Designing a Minibinder for the ATP Synthase Epsilon Chain

A phenylalanine on a β-strand is the most distinctive residue of this site, lying among other nonpolar side chains with acidic residues at the edges. The target is the ATP synthase epsilon chain from unclassified Eubacteriales, and the binder has 64 residues and two helices. All structures and effects here are model predictions, untested by experiment.

Target sequence: MSDKKIRLQISTPDRDFYNGDVDMVVVKSVTGEMGILPHHLALATILDVGILKIKNENVEKQAVLNGGFMEIKNSVVSILTDSAEWPEEIDLERAKQAKERAEERLKMKDADIDFDRAEFALKKAINRIKNLENK

Starting binder: MDKKEKRKRRLRRILVVLRRRLKRLLRMDKENKKKKDKDKKNEIIRKIIRELIRIFRRFAEKLD

Each trial mutates the best design so far, and mutations carry forward only where stated.

Trial 1. In p.Arg7Lys + p.Ile55Val + p.Phe59Gln, the original Arg7 grazes target Asp14, Ile55 rests on target Gly68 and Phe69, and Phe59 covers target Ser11, Thr12, Pro13 and Leu80. With these mutations in place, predicted binding is far worse. No reliable pose emerges. Losing the aromatic ring is a plausible cause, though it is not isolated.

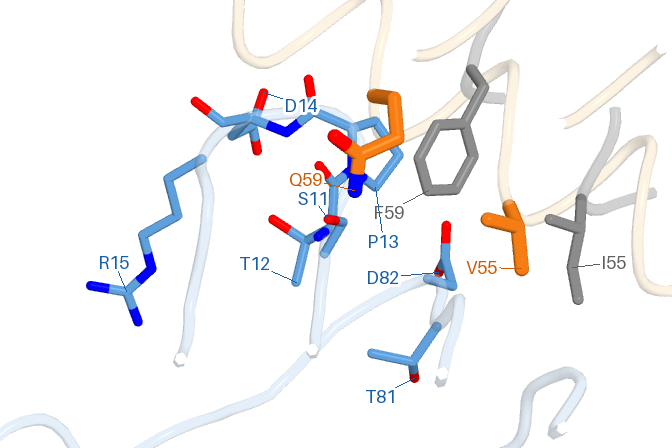
Mutations p.Phe59Gln + p.Ile55Val on the earlier pose near target Ser11, Thr12 and Pro13, with old side chains gray, new ones orange and target residues blue. Here and below, any dashes link polar atoms that lie close in one sampled model; the text follows the consensus of the predictions, so the two can differ.

Trial 2. Mutation p.Leu11Arg replaces a first-helix leucine that brushes target Pro13. In the model, it renders the binder less sticky. The complex has no dependable pose, perhaps because a long, charged side chain suits the proline's nonpolar ring poorly.

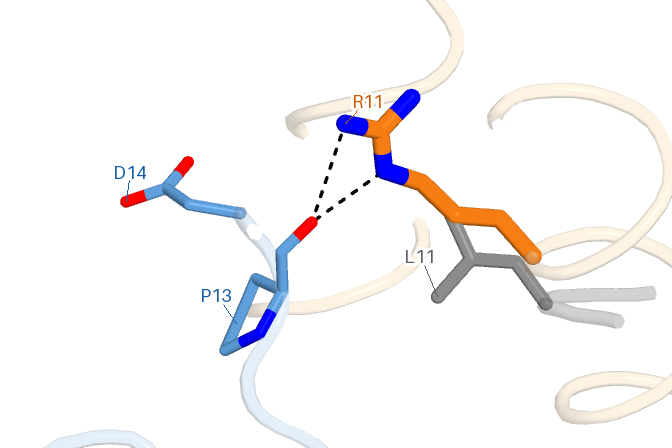
Mutation p.Leu11Arg beside target Pro13 and Asp14.

Trial 3. Before p.Glu51Gly + p.Phe59Tyr + p.Lys62Ile, Glu51 meets target Ile46 and hydrogen-bonds to the Gly68 backbone, Phe59 covers the target's Pro13 patch, and Lys62 touches that proline and pairs with target Asp14. The variant roughly keeps its predicted affinity. The pose shifts: Tyr59 hydrogen-bonds to the backbone of target Ser11 and Thr81, Ile62 retains only the proline contact, and Gly51 disengages. Binder Arg7 gains a salt bridge to target Asp16, while those to target Glu71 and Asp82 disappear. Gains and losses seem to cancel.

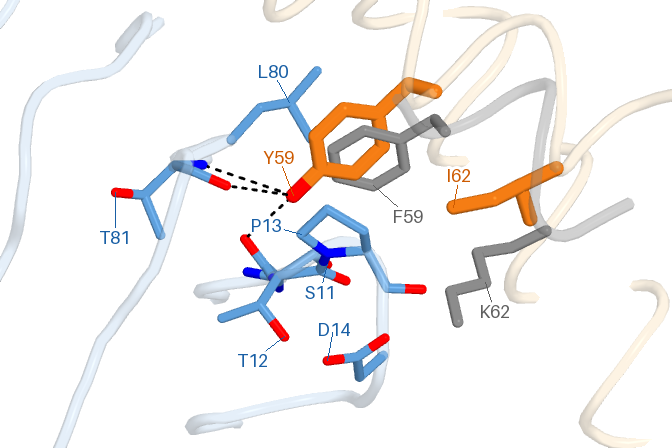
Mutations p.Phe59Tyr + p.Lys62Ile near target Ser11, Pro13, Asp14 and Thr81.

Trial 4. The set p.Arg7His + p.Arg10Gln + p.Ile55Lys alters a light touch on target Asp14, a salt bridge to target Asp16 and packing against target Gly68 and Phe69, respectively. This binder is expected to stick far worse than the best design so far. Its placement is uncertain. Removing a charge pair and putting lysine on a nonpolar surface could both be costly.

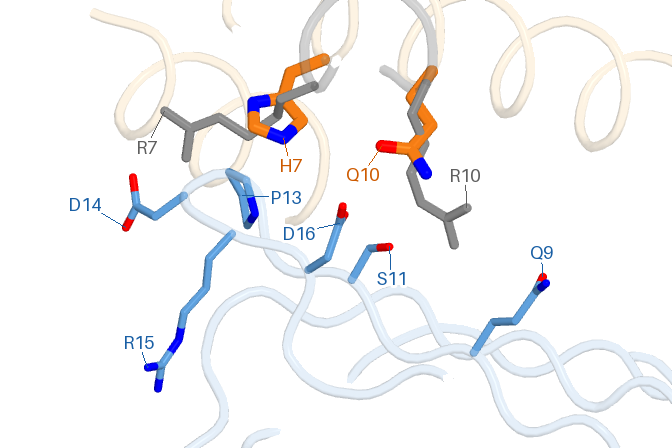
Mutations p.Arg10Gln + p.Arg7His on the earlier pose near target Asp14 and Asp16.

Trial 5. In p.Lys47Trp + p.Arg58His, the outgoing Lys47 skims target Ile46, while Arg58 lies against target Asp82 in a salt bridge. With this pair in place, modelled binding is far weaker. No convincing complex forms. The shorter, mostly neutral histidine may serve the aspartate poorly, or tryptophan may be too bulky.

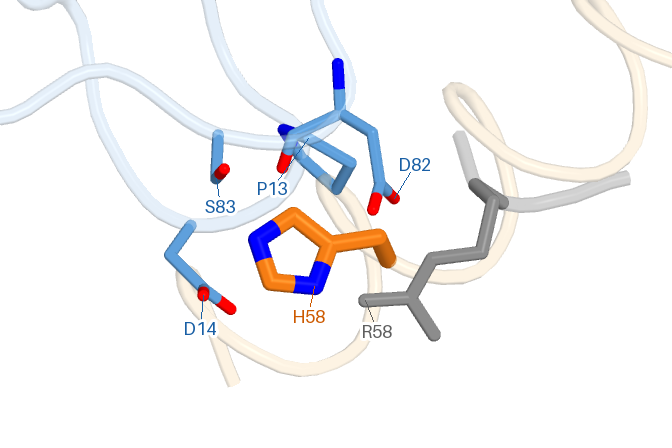
Mutation p.Arg58His on the earlier pose near target Asp82 and Ser83.

Trial 6. The pair p.Lys47Thr + p.Ile55Val changes the residue skimming target Ile46 and the one resting on target Gly68 and Phe69. It leaves the binder about as sticky in the model. Thr47 remains peripheral, while Val55 meets target Gly68 and Leu80. Valine appears tolerable, which points to the other mutations in trial 1.

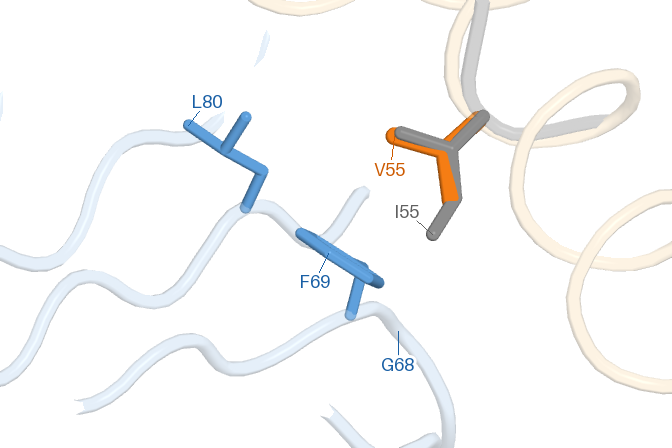
Mutation p.Ile55Val near target Gly68, Phe69 and Leu80.

Trial 7. Before p.Ile14Phe + p.Arg58Trp, Ile14 leans on target Leu80 and Arg58 pairs with target Asp82. The variant loses much of its predicted affinity. It finds no trustworthy pose. Either large ring might crowd the interface, and tryptophan cannot form the salt bridge.

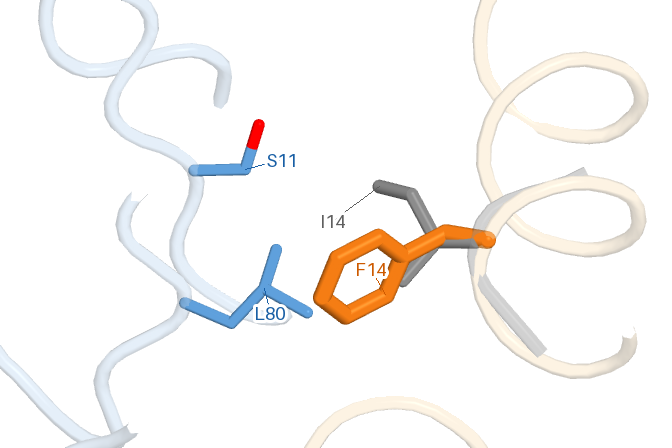
Mutation p.Ile14Phe on the earlier pose near target Ser11 and Leu80.

Trial 8. Mutation p.Ile44Phe changes a second-helix residue with no lasting target contact. The binder bearing it is predicted to stick better than the best design so far. Phe44 settles against target Thr45, probably because its ring reaches surface that isoleucine cannot. The mutation carries forward.

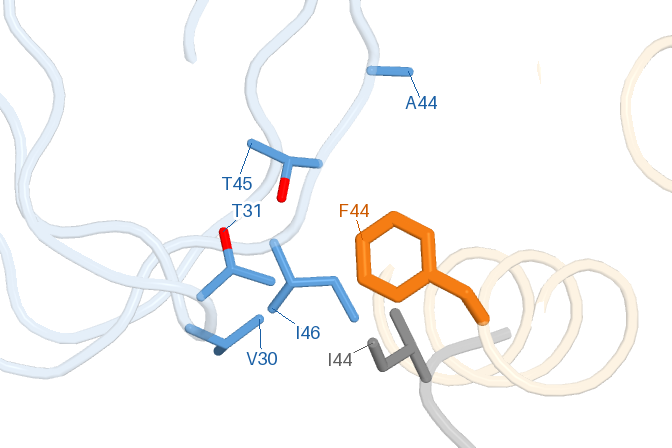
Mutation p.Ile44Phe near target Val30, Thr31 and Thr45.

Trial 9. In p.Arg21Lys + p.Lys47Met, Arg21 lies on target Phe69 and pairs with Glu71, while Lys47 only brushes target Ile46. With both in place, predicted binding improves. Lys21 preserves both interactions, and Met47 makes fuller contact with the isoleucine. That nonpolar match is a likely contributor, though not separately tested. Both mutations are kept.

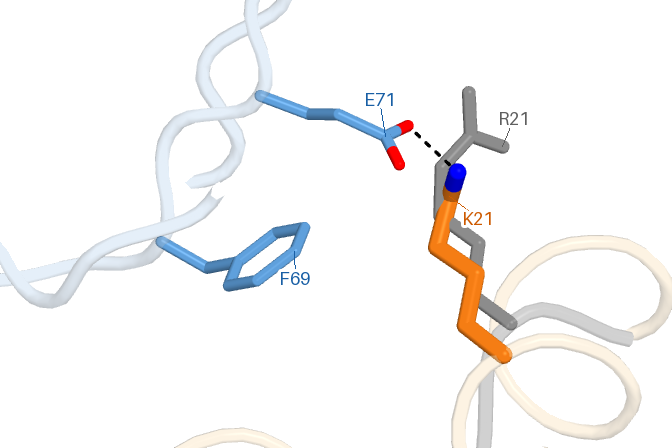
Mutation p.Arg21Lys beside target Phe69 and Glu71.

Trial 10. The pair p.Leu18Val + p.Phe59Leu replaces residues lying on target Leu80 and on target Ser11, Thr12 and Pro13, respectively. It renders the modelled binder far less sticky. No reliable pose remains. Both replacements are nonpolar but smaller, so they may leave gaps.

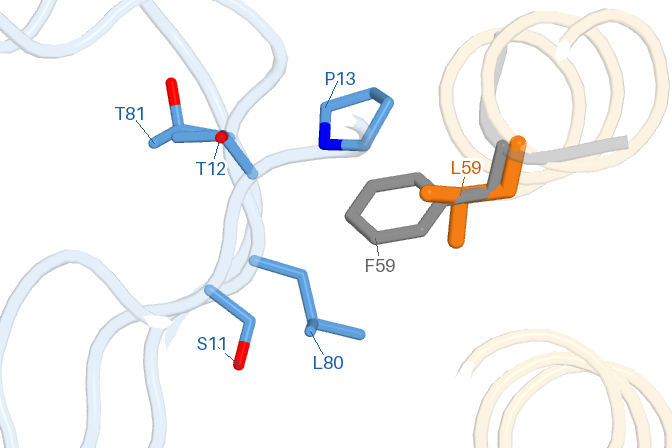
Mutation p.Phe59Leu on the earlier pose near target Ser11, Thr12 and Pro13.

Trial 11. Before p.Arg54Lys + p.Phe59Met, Arg54 pairs with target Asp82 and Phe59 covers target Ser11 through Pro13. The variant loses predicted affinity. Lys54 merely grazes target Asp116, and Met59 moves to target Thr81 and Asp82. Binder Arg7 gains a salt bridge to target Asp14, but Phe44 and Met47 lose their packing. The loss of the ring or of the Asp82 pairing may unsettle the second helix.

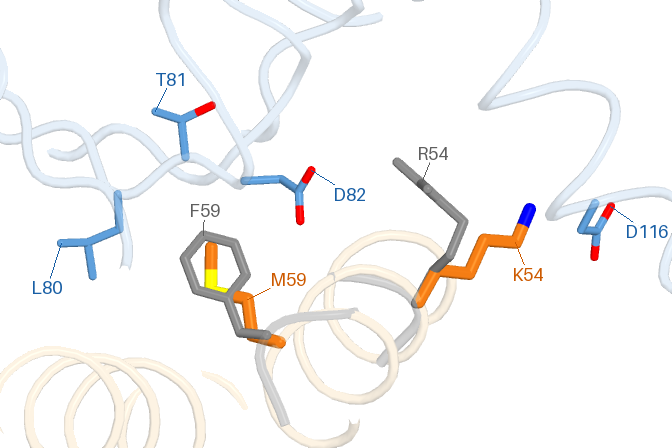
Mutations p.Phe59Met + p.Arg54Lys near target Thr81, Asp82 and Asp116, with the old binder laid onto the new pose.

Trial 12. In p.Ile48Met + p.Arg58Lys, Ile48 contacts target Ile46 and Phe69, and Arg58 forms its salt bridge with target Asp82. This binder is expected to stick better than the best design so far. Met48 keeps both contacts and adds target Ala44, while Lys58 touches the aspartate without a salt bridge. Methionine's reach may explain the gain, and that bridge appears dispensable. Both mutations are retained.

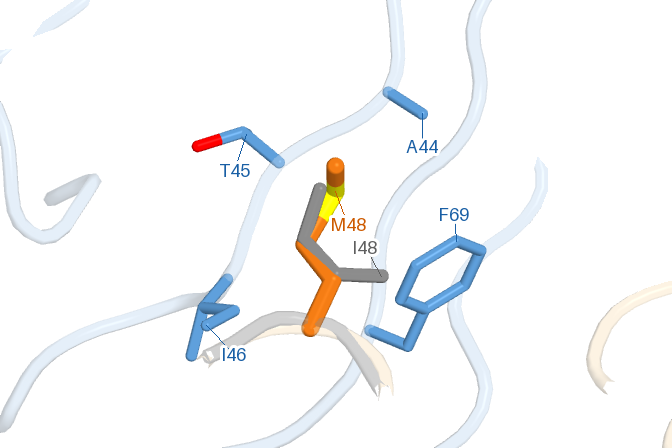
Mutation p.Ile48Met near target Ala44, Ile46 and Phe69.

Trial 13. In p.Leu18Ile + p.Ile53Leu + p.Ile55Leu, Leu18 touches target Leu80, Ile53 has no regular partner, and Ile55 now sits on target Gly68, Phe69 and Leu80. With these in place, computed binding is stronger. Ile18 keeps its contact, Leu53 stays uninvolved, and Leu55 additionally reaches target Thr81. These swaps preserve size, so better shape matching is a reasonable inference. All three carry forward.

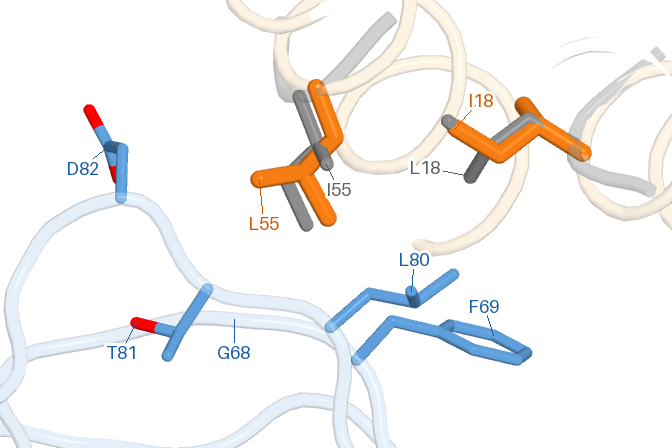
Mutations p.Ile55Leu + p.Leu18Ile near target Gly68, Phe69, Leu80 and Thr81.

Trial 14. The set p.Asp2Ser + p.Lys33Glu + p.Lys40Glu changes residues that make no sustained target contact. It leaves predicted stickiness about the same. The replacements also stay clear, which probably explains why even charge reversals matter little.

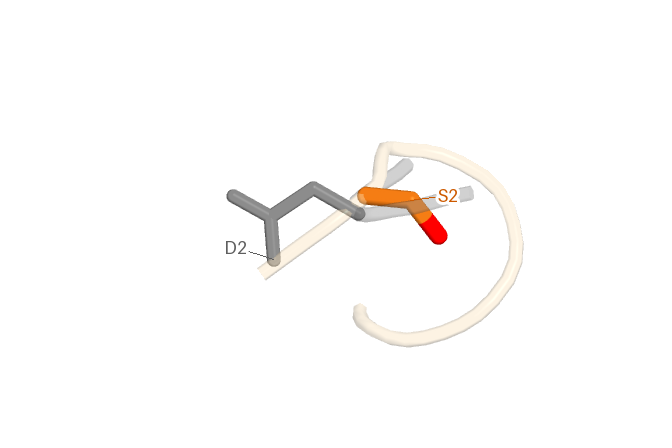
Mutation p.Asp2Ser, with no target residue close enough to draw.

Trial 15. Before p.Arg24Lys + p.Lys58Phe + p.Phe59Asn, Arg24 pairs with target Glu71, Lys58 touches target Asp82, and Phe59 covers target Ser11 through Pro13. The variant's predicted affinity falls sharply. No credible pose is found. Losing the ring at 59 and adding one at 58 both echo earlier setbacks, but the blame cannot be divided.

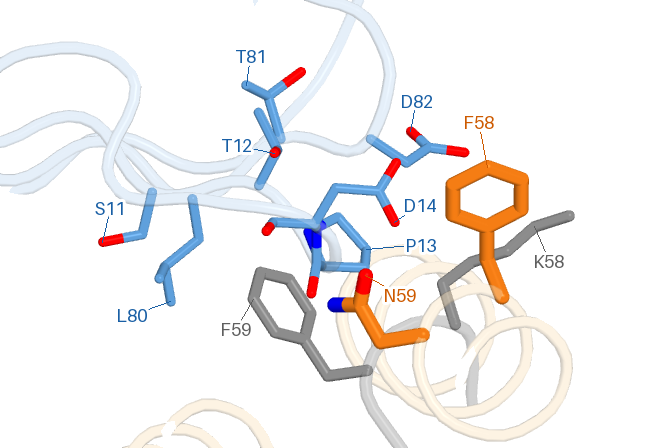
Mutations p.Phe59Asn + p.Lys58Phe on the earlier pose near target Pro13 and Asp82.

Trial 16. Mutation p.Lys40Glu, now alone, reverses a second-helix charge with no steady target partner. This binder is expected to stick about as well as the best design so far. Glu40 finds no partner either, suggesting that this charge matters little.

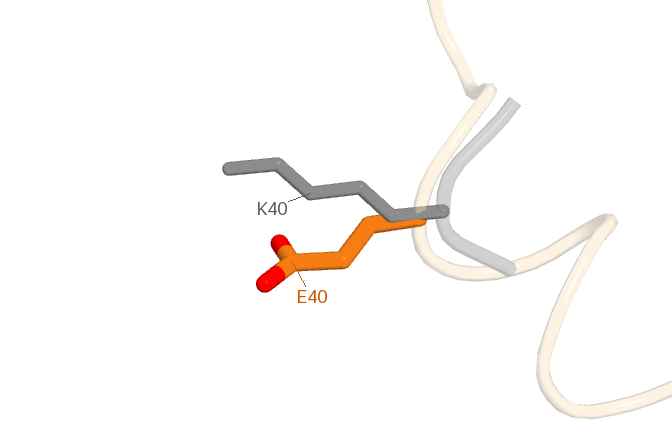
Mutation p.Lys40Glu, with no target residue within drawing range.

Trial 17. In p.Arg24Glu + p.Met48Gly, Arg24 forms a salt bridge with target Glu71, and Met48 spans target Ala44, Ile46 and Phe69. With this pair in place, predicted binding is far worse. Glu24 disengages, and Gly48 hardly reaches the isoleucine, which binder Met47 also releases as Phe44 moves onto it. Charge repulsion and lost nonpolar packing could both contribute.

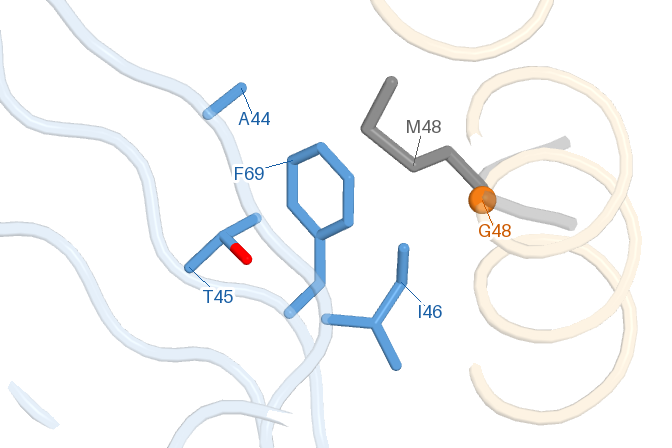
Mutation p.Met48Gly near target Ala44, Ile46 and Phe69.

Trial 18. The pair p.Lys23Arg + p.Asp64Asn alters a first-helix residue and the binder's last residue, neither in regular contact with the target. It renders the modelled binder no more or less sticky. Both replacements remain outside the interface, a likely reason for the lack of effect.

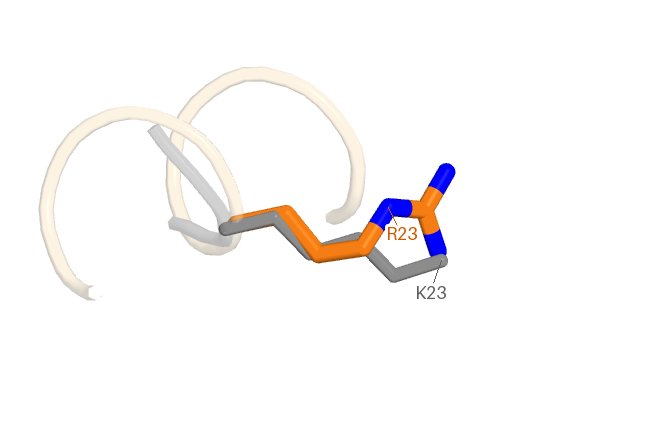
Mutation p.Lys23Arg, with no target residue near enough to show.

The best design overall comes from trial 13 and carries p.Leu18Ile + p.Arg21Lys + p.Ile44Phe + p.Lys47Met + p.Ile48Met + p.Ile53Leu + p.Ile55Leu + p.Arg58Lys. It is predicted to bind far better than the starting design, with a confidently modelled interface.

Final binder: MDKKEKRKRRLRRILVVIRRKLKRLLRMDKENKKKKDKDKKNEFIRMMIRELLRLFRKFAEKLD

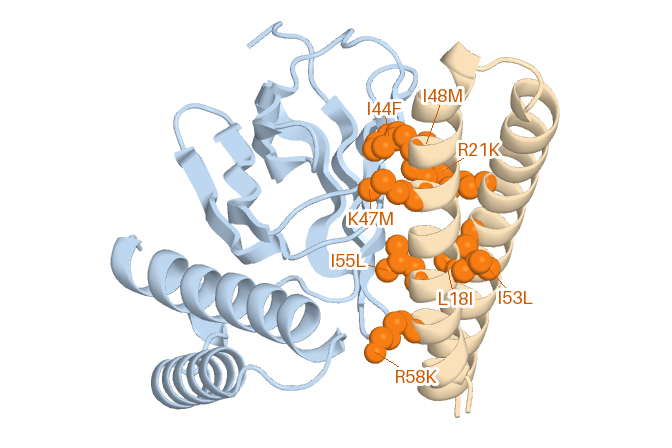
The final complex, with the target pale blue, the binder pale orange and side chains that differ from the start as orange spheres.

The predictions favor broad nonpolar coverage of this target's strands. Binder Met47 and Met48 cover target Ile46, Met48, Leu52 and Leu55 meet target Phe69, and Ile18 and Leu55 meet target Leu80. An aromatic ring at binder position 44, the only gain traced to a single mutation, ultimately reaches target Val30, Thr31 and Thr45. Another at 59 appears to suit target Ser11 through Pro13, where tyrosine is the only replacement seen without a predicted loss.

Around this core, the models favor positive side chains facing the target's acids: binder Arg10 with Asp16, Lys21 and Arg24 with Glu71, Arg54 and Lys58 with Asp82, and Lys62 with Asp14. They argue against arginine at binder position 11 and, less certainly because these mutations come in combinations, against rings at 14 or 58, nonaromatic residues at 59, lysine at 55, glycine at 48 and an acid at 24.